Interviewer: The target is a DUF6471 domain-containing protein from Comamonas: MEPDWEDQARTIIRVELVRARVNYKELAWRFEQMGIQETAANLSNKVARGRFSFAFFLQCMTAIGVTVVDINGAVNGALLMKVPEGDN

The starting minibinder is: MTAAAIRDIRRYLRRLLDEHAPDKRNPRNQAIASVAGVLVYYEFQRLARQGIRPTQAERHRIIDGIVAEVLEQFDINDEEAGLPGAARALQ

Predicted complex (target, then binder):
Amino acid sequence: MEPDWEDQARTIIRVELVRARVNYKELAWRFEQMGIQETAANLSNKVARGRFSFAFFLQCMTAIGVTVVDINGAVNGALLMKVPEGDN
Amino acid sequence: MTAAAIRDIRRYLRRLLDEHAPDKRNPRNQAIASVAGVLVYYEFQRLARQGIRPTQAERHRIIDGIVAEVLEQFDINDEEAGLPGAARALQ
């Protein structure tokens, strides 16, 4: 019933990557344009952990081109899929 | 959105995820489900705010498209990670 906060965090970044059609190779290139050295593999691993810094989150959102994140949408979407006891 | 529409959306999405991402112990399949759930929620919330009430068939087509796009993205990311065989063996 309680949200997994790390799952919420990684899911927000992944959702925005899908919406923008940005894979990790493209994300790494965009990081380079921002003066930040990252490989696609390292970016994927950092996102998957869900324990990244808020600064890293902001770097991702900037690189993708996202200026507004709906944190209620991410929570509500997760609850849509994680109906607990009594789920039909 | 109506309660009946929400139940239909949940049921249909779950059926697709059980078909395309069945082993929920697999972190990849967990991620696919989480991302698909959020994208589905966003799309139907958007339609509801616009006063659009899709039929069941229209809902299912929208969900099909979202799941297909999510699966494609995860396949591309696996290929770019350079984990041949190992990633495919886990699917």

Designer: All structures and outcomes here come from computed predictions of the interface, not from measurements.

Interviewer: The first round makes E69D and E80V in the binder. Glu69 forms a salt bridge with target Arg21, while Glu80 hydrogen-bonds to target Asn23 and the Lys25 backbone. What happens?

Designer: The design scores about level, so the start remains the baseline. Asp69 keeps the bridge, and Val80 only rests against Lys25, suggesting those hydrogen bonds are dispensable.

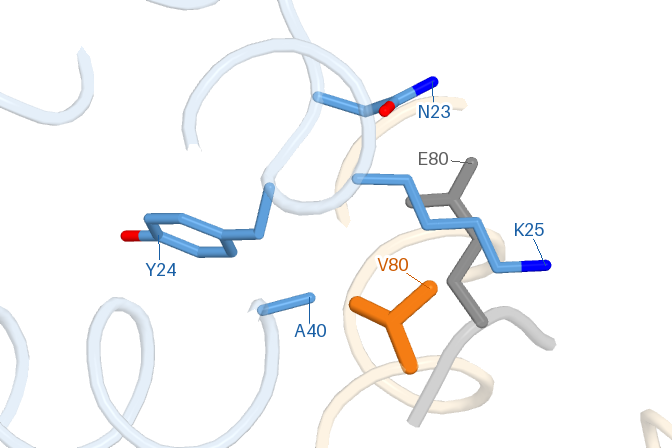
E80V beside target Asn23 and Lys25, with the old side chain gray, the new one orange and target residues blue. Only one of the repeated predictions is pictured each time, with dashes for its possible hydrogen bonds; the discussion ignores those that don't recur across predictions.

Interviewer: What about I6R with E80D? Ile6 grazes target Leu80, and Glu80 has those same hydrogen bonds.

Designer: That is a predicted gain and becomes the baseline. Arg6 lies against Leu80, while Asp80 keeps target Lys25 but releases Asn23. Arginine's long stem may cover the leucine better, though either change could contribute.

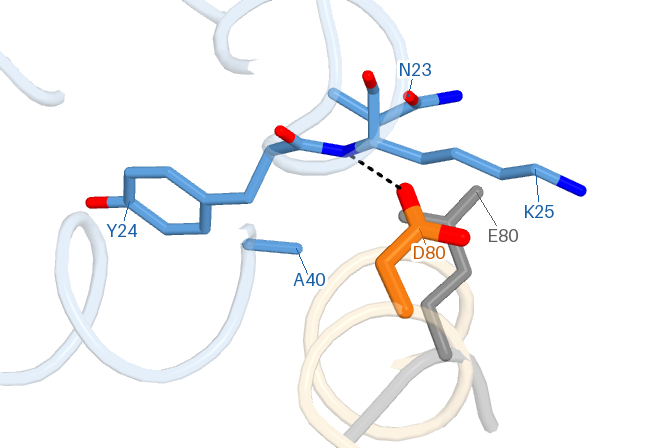
E80D near target Asn23 and Lys25.

Interviewer: And L13F with V38H? Leu13 touches target Met81; Val38 sits against target Val15, Gly73 and Ala74.

Designer: The pair scores far below the baseline. Both keep their partners, and His38 adds hydrogen bonds to the target backbone, but binder Tyr42 loses target Asp70 and Gly73. The rings may crowd the interface.

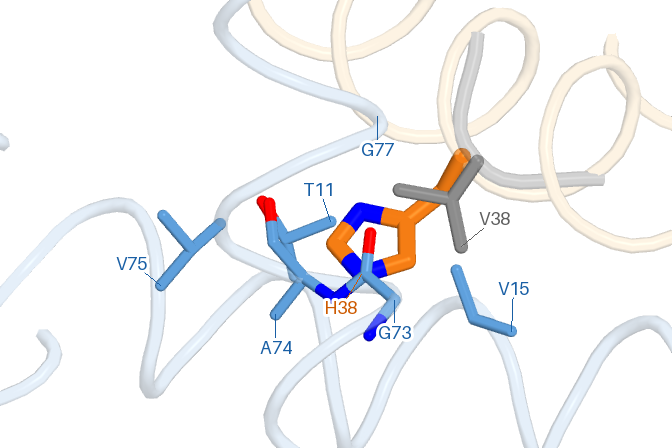
V38H among target Val15, Gly73 and Ala74.

Interviewer: Next come A31R and D80K. Ala31 skims target Arg14, and Asp80 bonds to the backbone of target Lys25.

Designer: The calculation strongly disfavors them. Arg31 presses against Arg14, and Lys80 hardly reaches Lys25. Both put positive charge near positive charge, so repulsion is plausible.

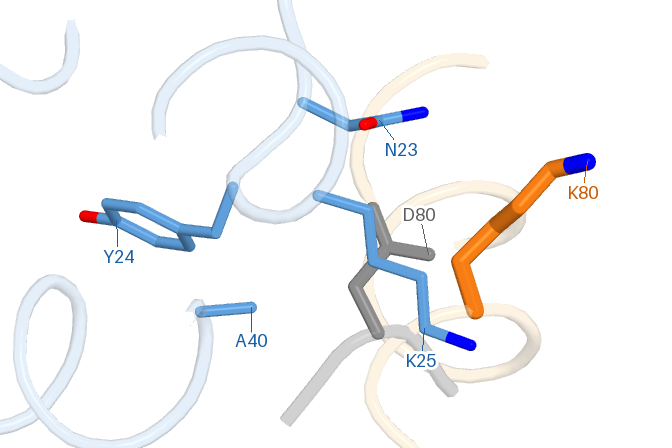
D80K near target Asn23 and Lys25.

Interviewer: How do Y42R and R88M fare? Tyr42 covers target Val15, Arg19, Asp70 and Gly73; Arg88, in a loop, has no lasting partner.

Designer: They are expected to hurt. Arg42 pairs with target Glu16 but sits near the positive Arg19. The bridge probably cannot replace the ring's broad packing.

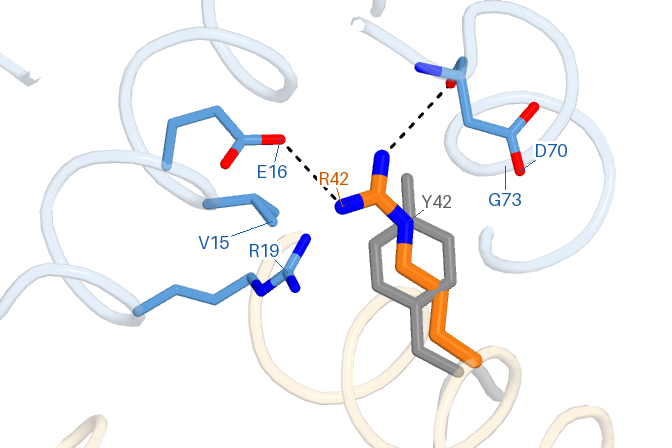
Y42R with target Val15, Glu16 and Arg19.

Interviewer: And L39F with Q73N? Leu39 meets target Val15, Val18 and Arg19; Gln73 touches target Val18 and bonds to the Val22 backbone.

Designer: This design is predicted to bind worse. Phe39 keeps its partners, but Asn73 loses the bond, perhaps because it is too short.

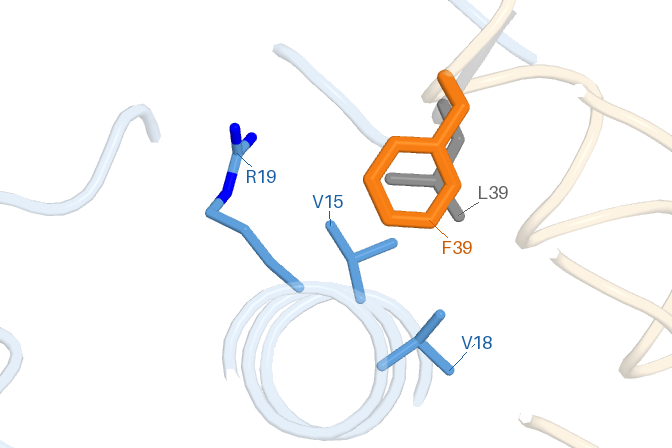
L39F against target Val15, Val18 and Arg19.

Interviewer: What of L13Q and E69M, at the binder's contacts with target Met81 and Arg21?

Designer: They bring a predicted loss. Gln13 still touches Met81, while Met69 trades the salt bridge for contact with target Val18. Both the missing charge and a polar group beside methionine could cost something.

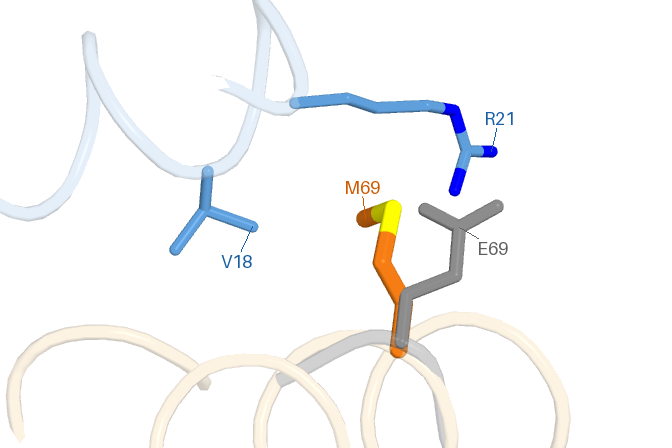
E69M near target Val18 and Arg21.

Interviewer: Then L13W with V38H, replacing the leucine at target Met81 and the valine at target Val15, Gly73 and Ala74?

Designer: The predicted loss is large. Those contacts persist and His38 reaches target Thr11, but binder Arg14 loses its bond to the Met81 backbone. Excess bulk again seems likely, at either position.

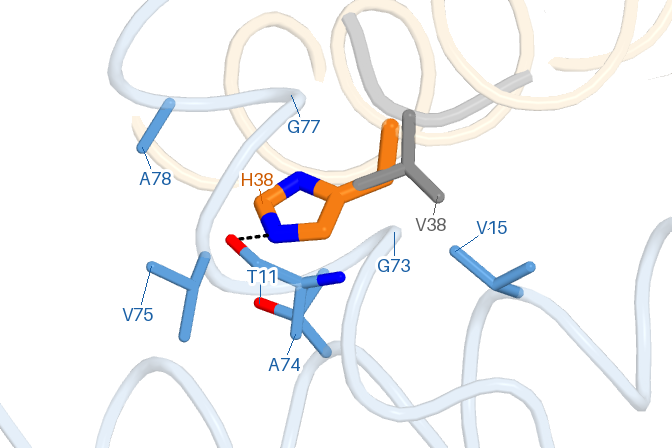
V38H with target Thr11, Val15, Gly73 and Ala74.

Interviewer: In the third helix, what about Q73M and I76R? Gln73 contacts target Val18 and Val22, and Ile76 touches target Asn23.

Designer: They score above the baseline and are carried forward. Met73 spreads across target Val18, Arg21, Val22 and Asn23, while Arg76 stays on Asn23. Wider packing may outweigh the lost hydrogen bond, though neither change is tested alone.

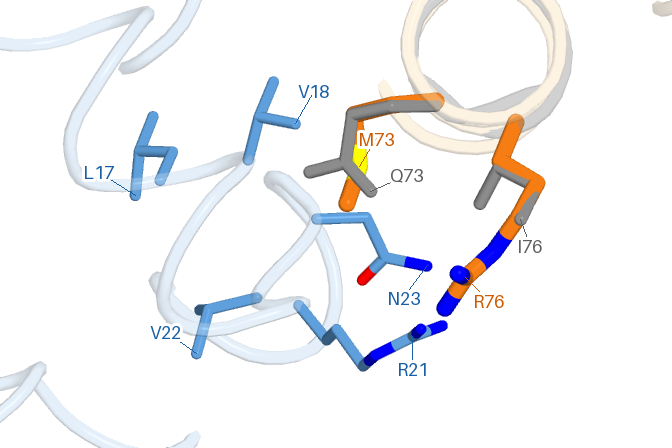
Q73M and I76R along target Val18, Arg21, Val22 and Asn23.

Interviewer: Next are R6E and A31L. Arg6 lies on target Leu80, and Ala31 just brushes target Arg14.

Designer: The calculation disfavors them. Leu31 gains target Arg10, Thr11 and Arg14, but Glu6 scarcely meets Leu80, and binder Ile9 leaves it. Uncovering that leucine may be the cost.

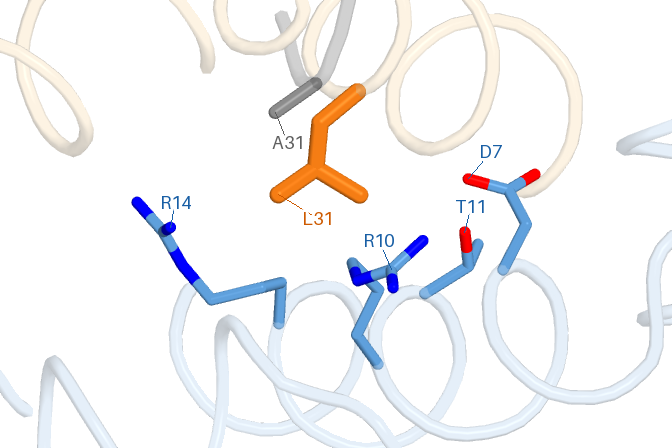
A31L beside target Arg10, Thr11 and Arg14.

Interviewer: And A31Y with L39V? Ala31 is near target Arg14; Leu39 spans target Val15, Val18 and Arg19.

Designer: Predicted binding is much worse. Tyr31 meets target Arg10 and Arg14, and Val39 keeps its partners, but binder Met73 loses most of its packing. The altered sizes may shift how the helices sit.

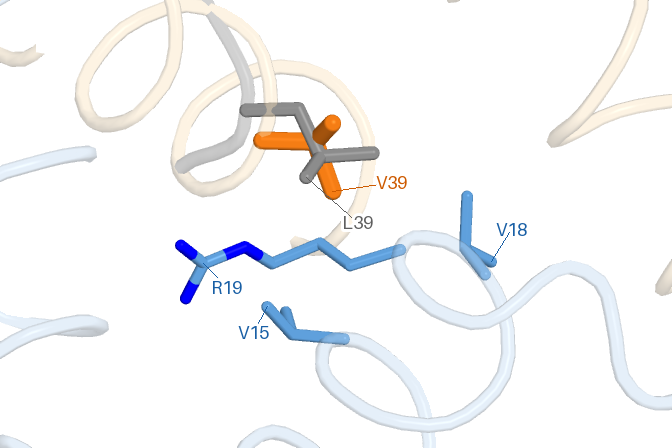
L39V against target Val15, Val18 and Arg19.

Interviewer: What about A31V, at that same light contact with target Arg14, plus L83Y at a loop position with no steady partner?

Designer: It scores below the baseline. Val31 engages Arg14, but binder Val35 loses it, and Tyr83 finds no partner. Position 31 may have little room, although every enlargement comes with another change.

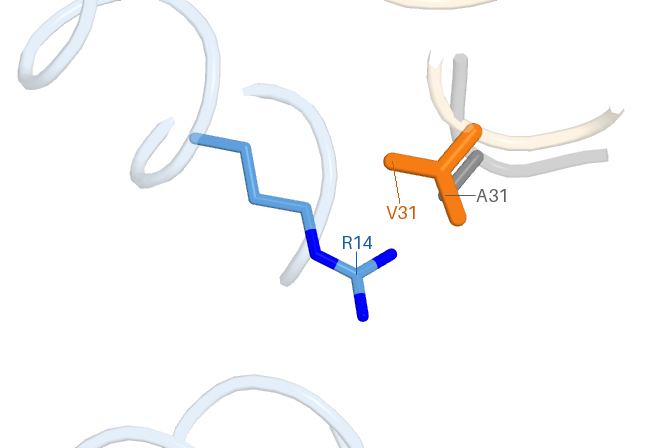
A31V beside target Arg14.

Interviewer: How about R6N and E69F? Arg6 covers target Leu80, and Glu69 pairs with target Arg21.

Designer: These are expected to hurt. Asn6 hardly reaches Leu80, and Phe69 leans on target Val18 and Arg21 without a salt bridge. Either weakened interaction could explain it.

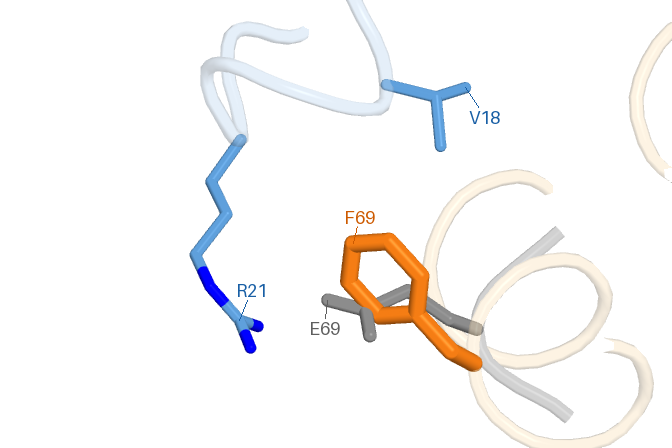
E69F near target Val18 and Arg21.

Interviewer: And R7E with A81V? Arg7 bridges to target Asp87; Ala81 grazes target Ala40 and Ala41.

Designer: The prediction is essentially unchanged, and the baseline stays. Glu7 loses the bridge, while Val81 settles against both alanines. The effects may cancel, or both may be small.

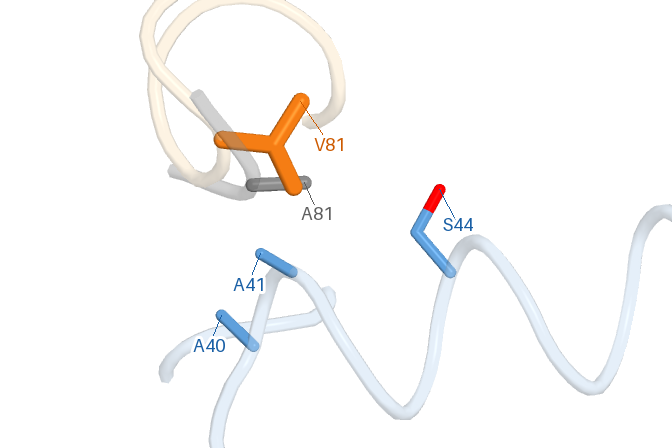
A81V beside target Ala40 and Ala41.

Interviewer: Next, L13F and N77H. Leu13 touches target Met81; Asn77 contacts target Asn23 and Tyr24, bonding to the latter's backbone.

Designer: They score far below the baseline. Phe13 keeps Met81, but binder Ile9 loses target Leu80, and His77 retains only packing against Tyr24. Crowding at 13 or the lost bond could be responsible.

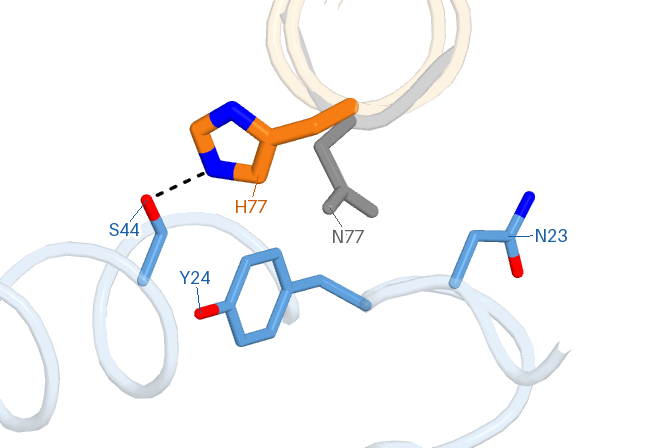
N77H near target Asn23 and Tyr24.

Interviewer: What do L39R and L83H do? Leu39 lies across target Val15, Val18 and Arg19, while Leu83 has no stable contact.

Designer: They give a large predicted loss. Arg39 loses Val18, and His83 stays unengaged. Positive charge probably fits poorly between a valine and an arginine.

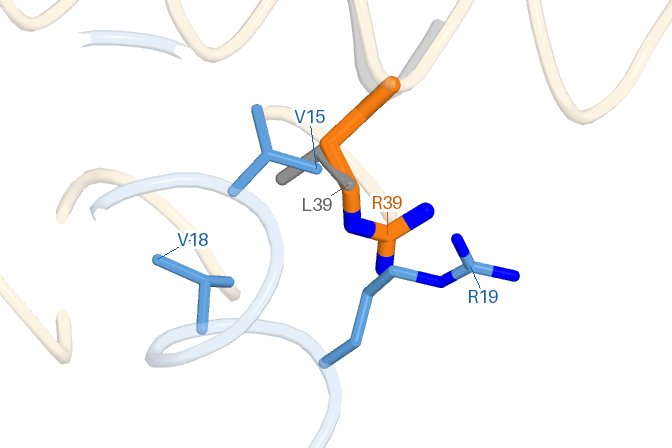
L39R with target Val15, Val18 and Arg19.

Interviewer: And R6P with R7A, replacing the arginines that meet target Leu80 and Asp87?

Designer: The design is predicted to bind worse. Neither new residue holds a contact, and binder Ile9 and Val40 also leave Leu80. Proline may disturb the first helix.

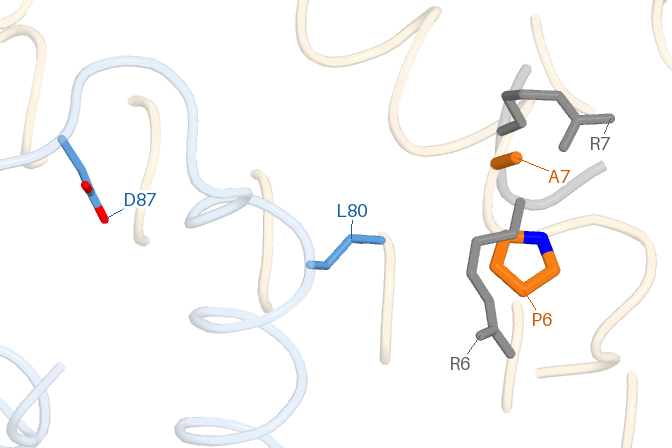
R6P and R7A with target Leu80 and Asp87.

Interviewer: In the second helix, what about G37A and V38T? Gly37 skims target Gly77 and Leu80; Val38 meets target Val15, Gly73 and Ala74.

Designer: The calculation favors them, making a new baseline. Ala37 nestles against target Gly77 and Met81, and Thr38 keeps valine's partners. The added methyl may fill a gap and steady the helix, but the credit cannot be divided.

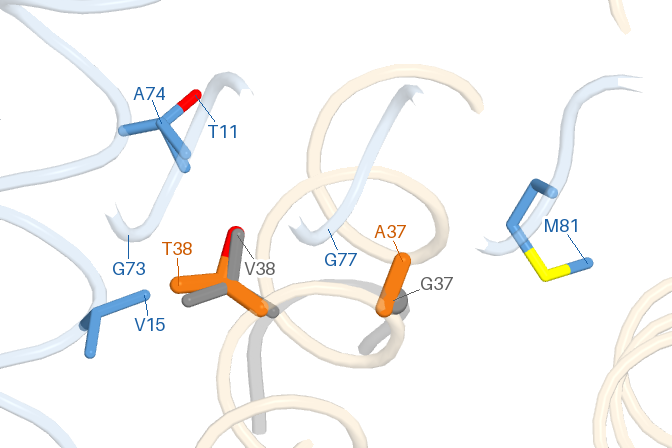
G37A and V38T among target Val15, Ala74, Gly77 and Met81.

Interviewer: And V35T with Q91M? Val35 touches target Arg14 and Val15; Gln91 has no regular partner.

Designer: They score about even, so neither is kept. Thr35 holds the same contacts, probably because it resembles valine in shape, and Met91 remains free.

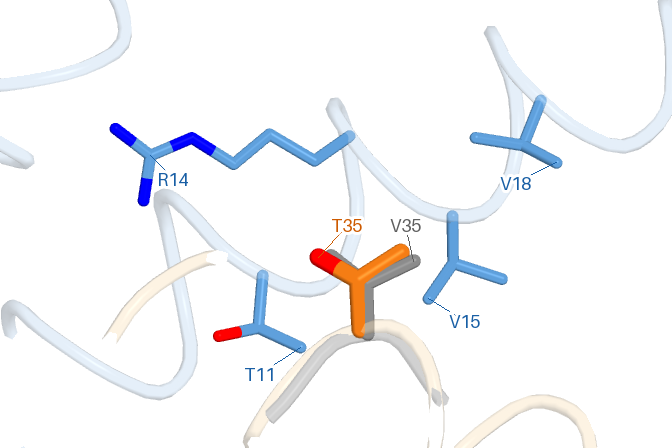
V35T beside target Arg14 and Val15.

Interviewer: Which design comes out best overall?

Designer: The one carrying I6R, G37A, V38T, Q73M, I76R and E80D, which is predicted to bind far better than the start, with a confidently modelled interface: MTAAARRDIRRYLRRLLDEHAPDKRNPRNQAIASVAATLVYYEFQRLARQGIRPTQAERHRIIDGIVAEVLEMFDRNDEDAGLPGAARALQ

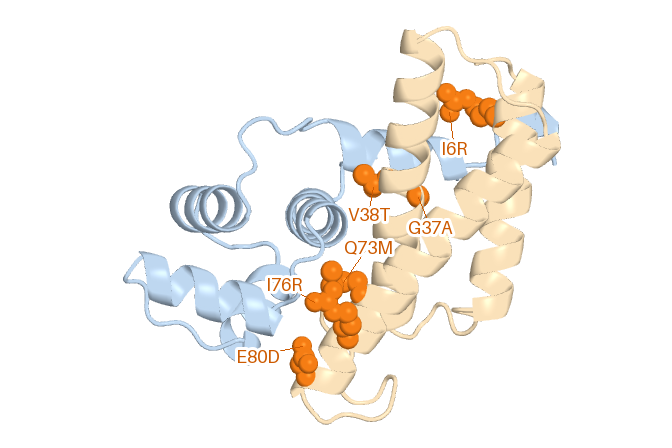
The final complex, with the target pale blue, the binder pale orange and side chains that differ from the start as orange spheres.

Interviewer: What does this target want from a binder?

Designer: The predictions favor close packing over target Leu80 and Met81, supplied by binder Arg6, Ile9, Arg10, Leu13, Arg14, Ala37 and Val40. Around target Val15, they favor compact side chains at binder positions 35 and 38, leucine at 39 and tyrosine at 42. Along target Arg21 to Lys25, the preferred binder has an acid at 69, flexible methionine at 73, and hydrogen bonding from Asn77 and Asp80, with Arg76 alongside.

Since the changes come in pairs, individual preferences are inferences. The calculation disfavors binders with rings at 13 or 38, larger residues at 31, uncharged replacements at 69, or positive charge at 39, 42 or 80. New contacts tend to be favored when they leave the existing packing intact.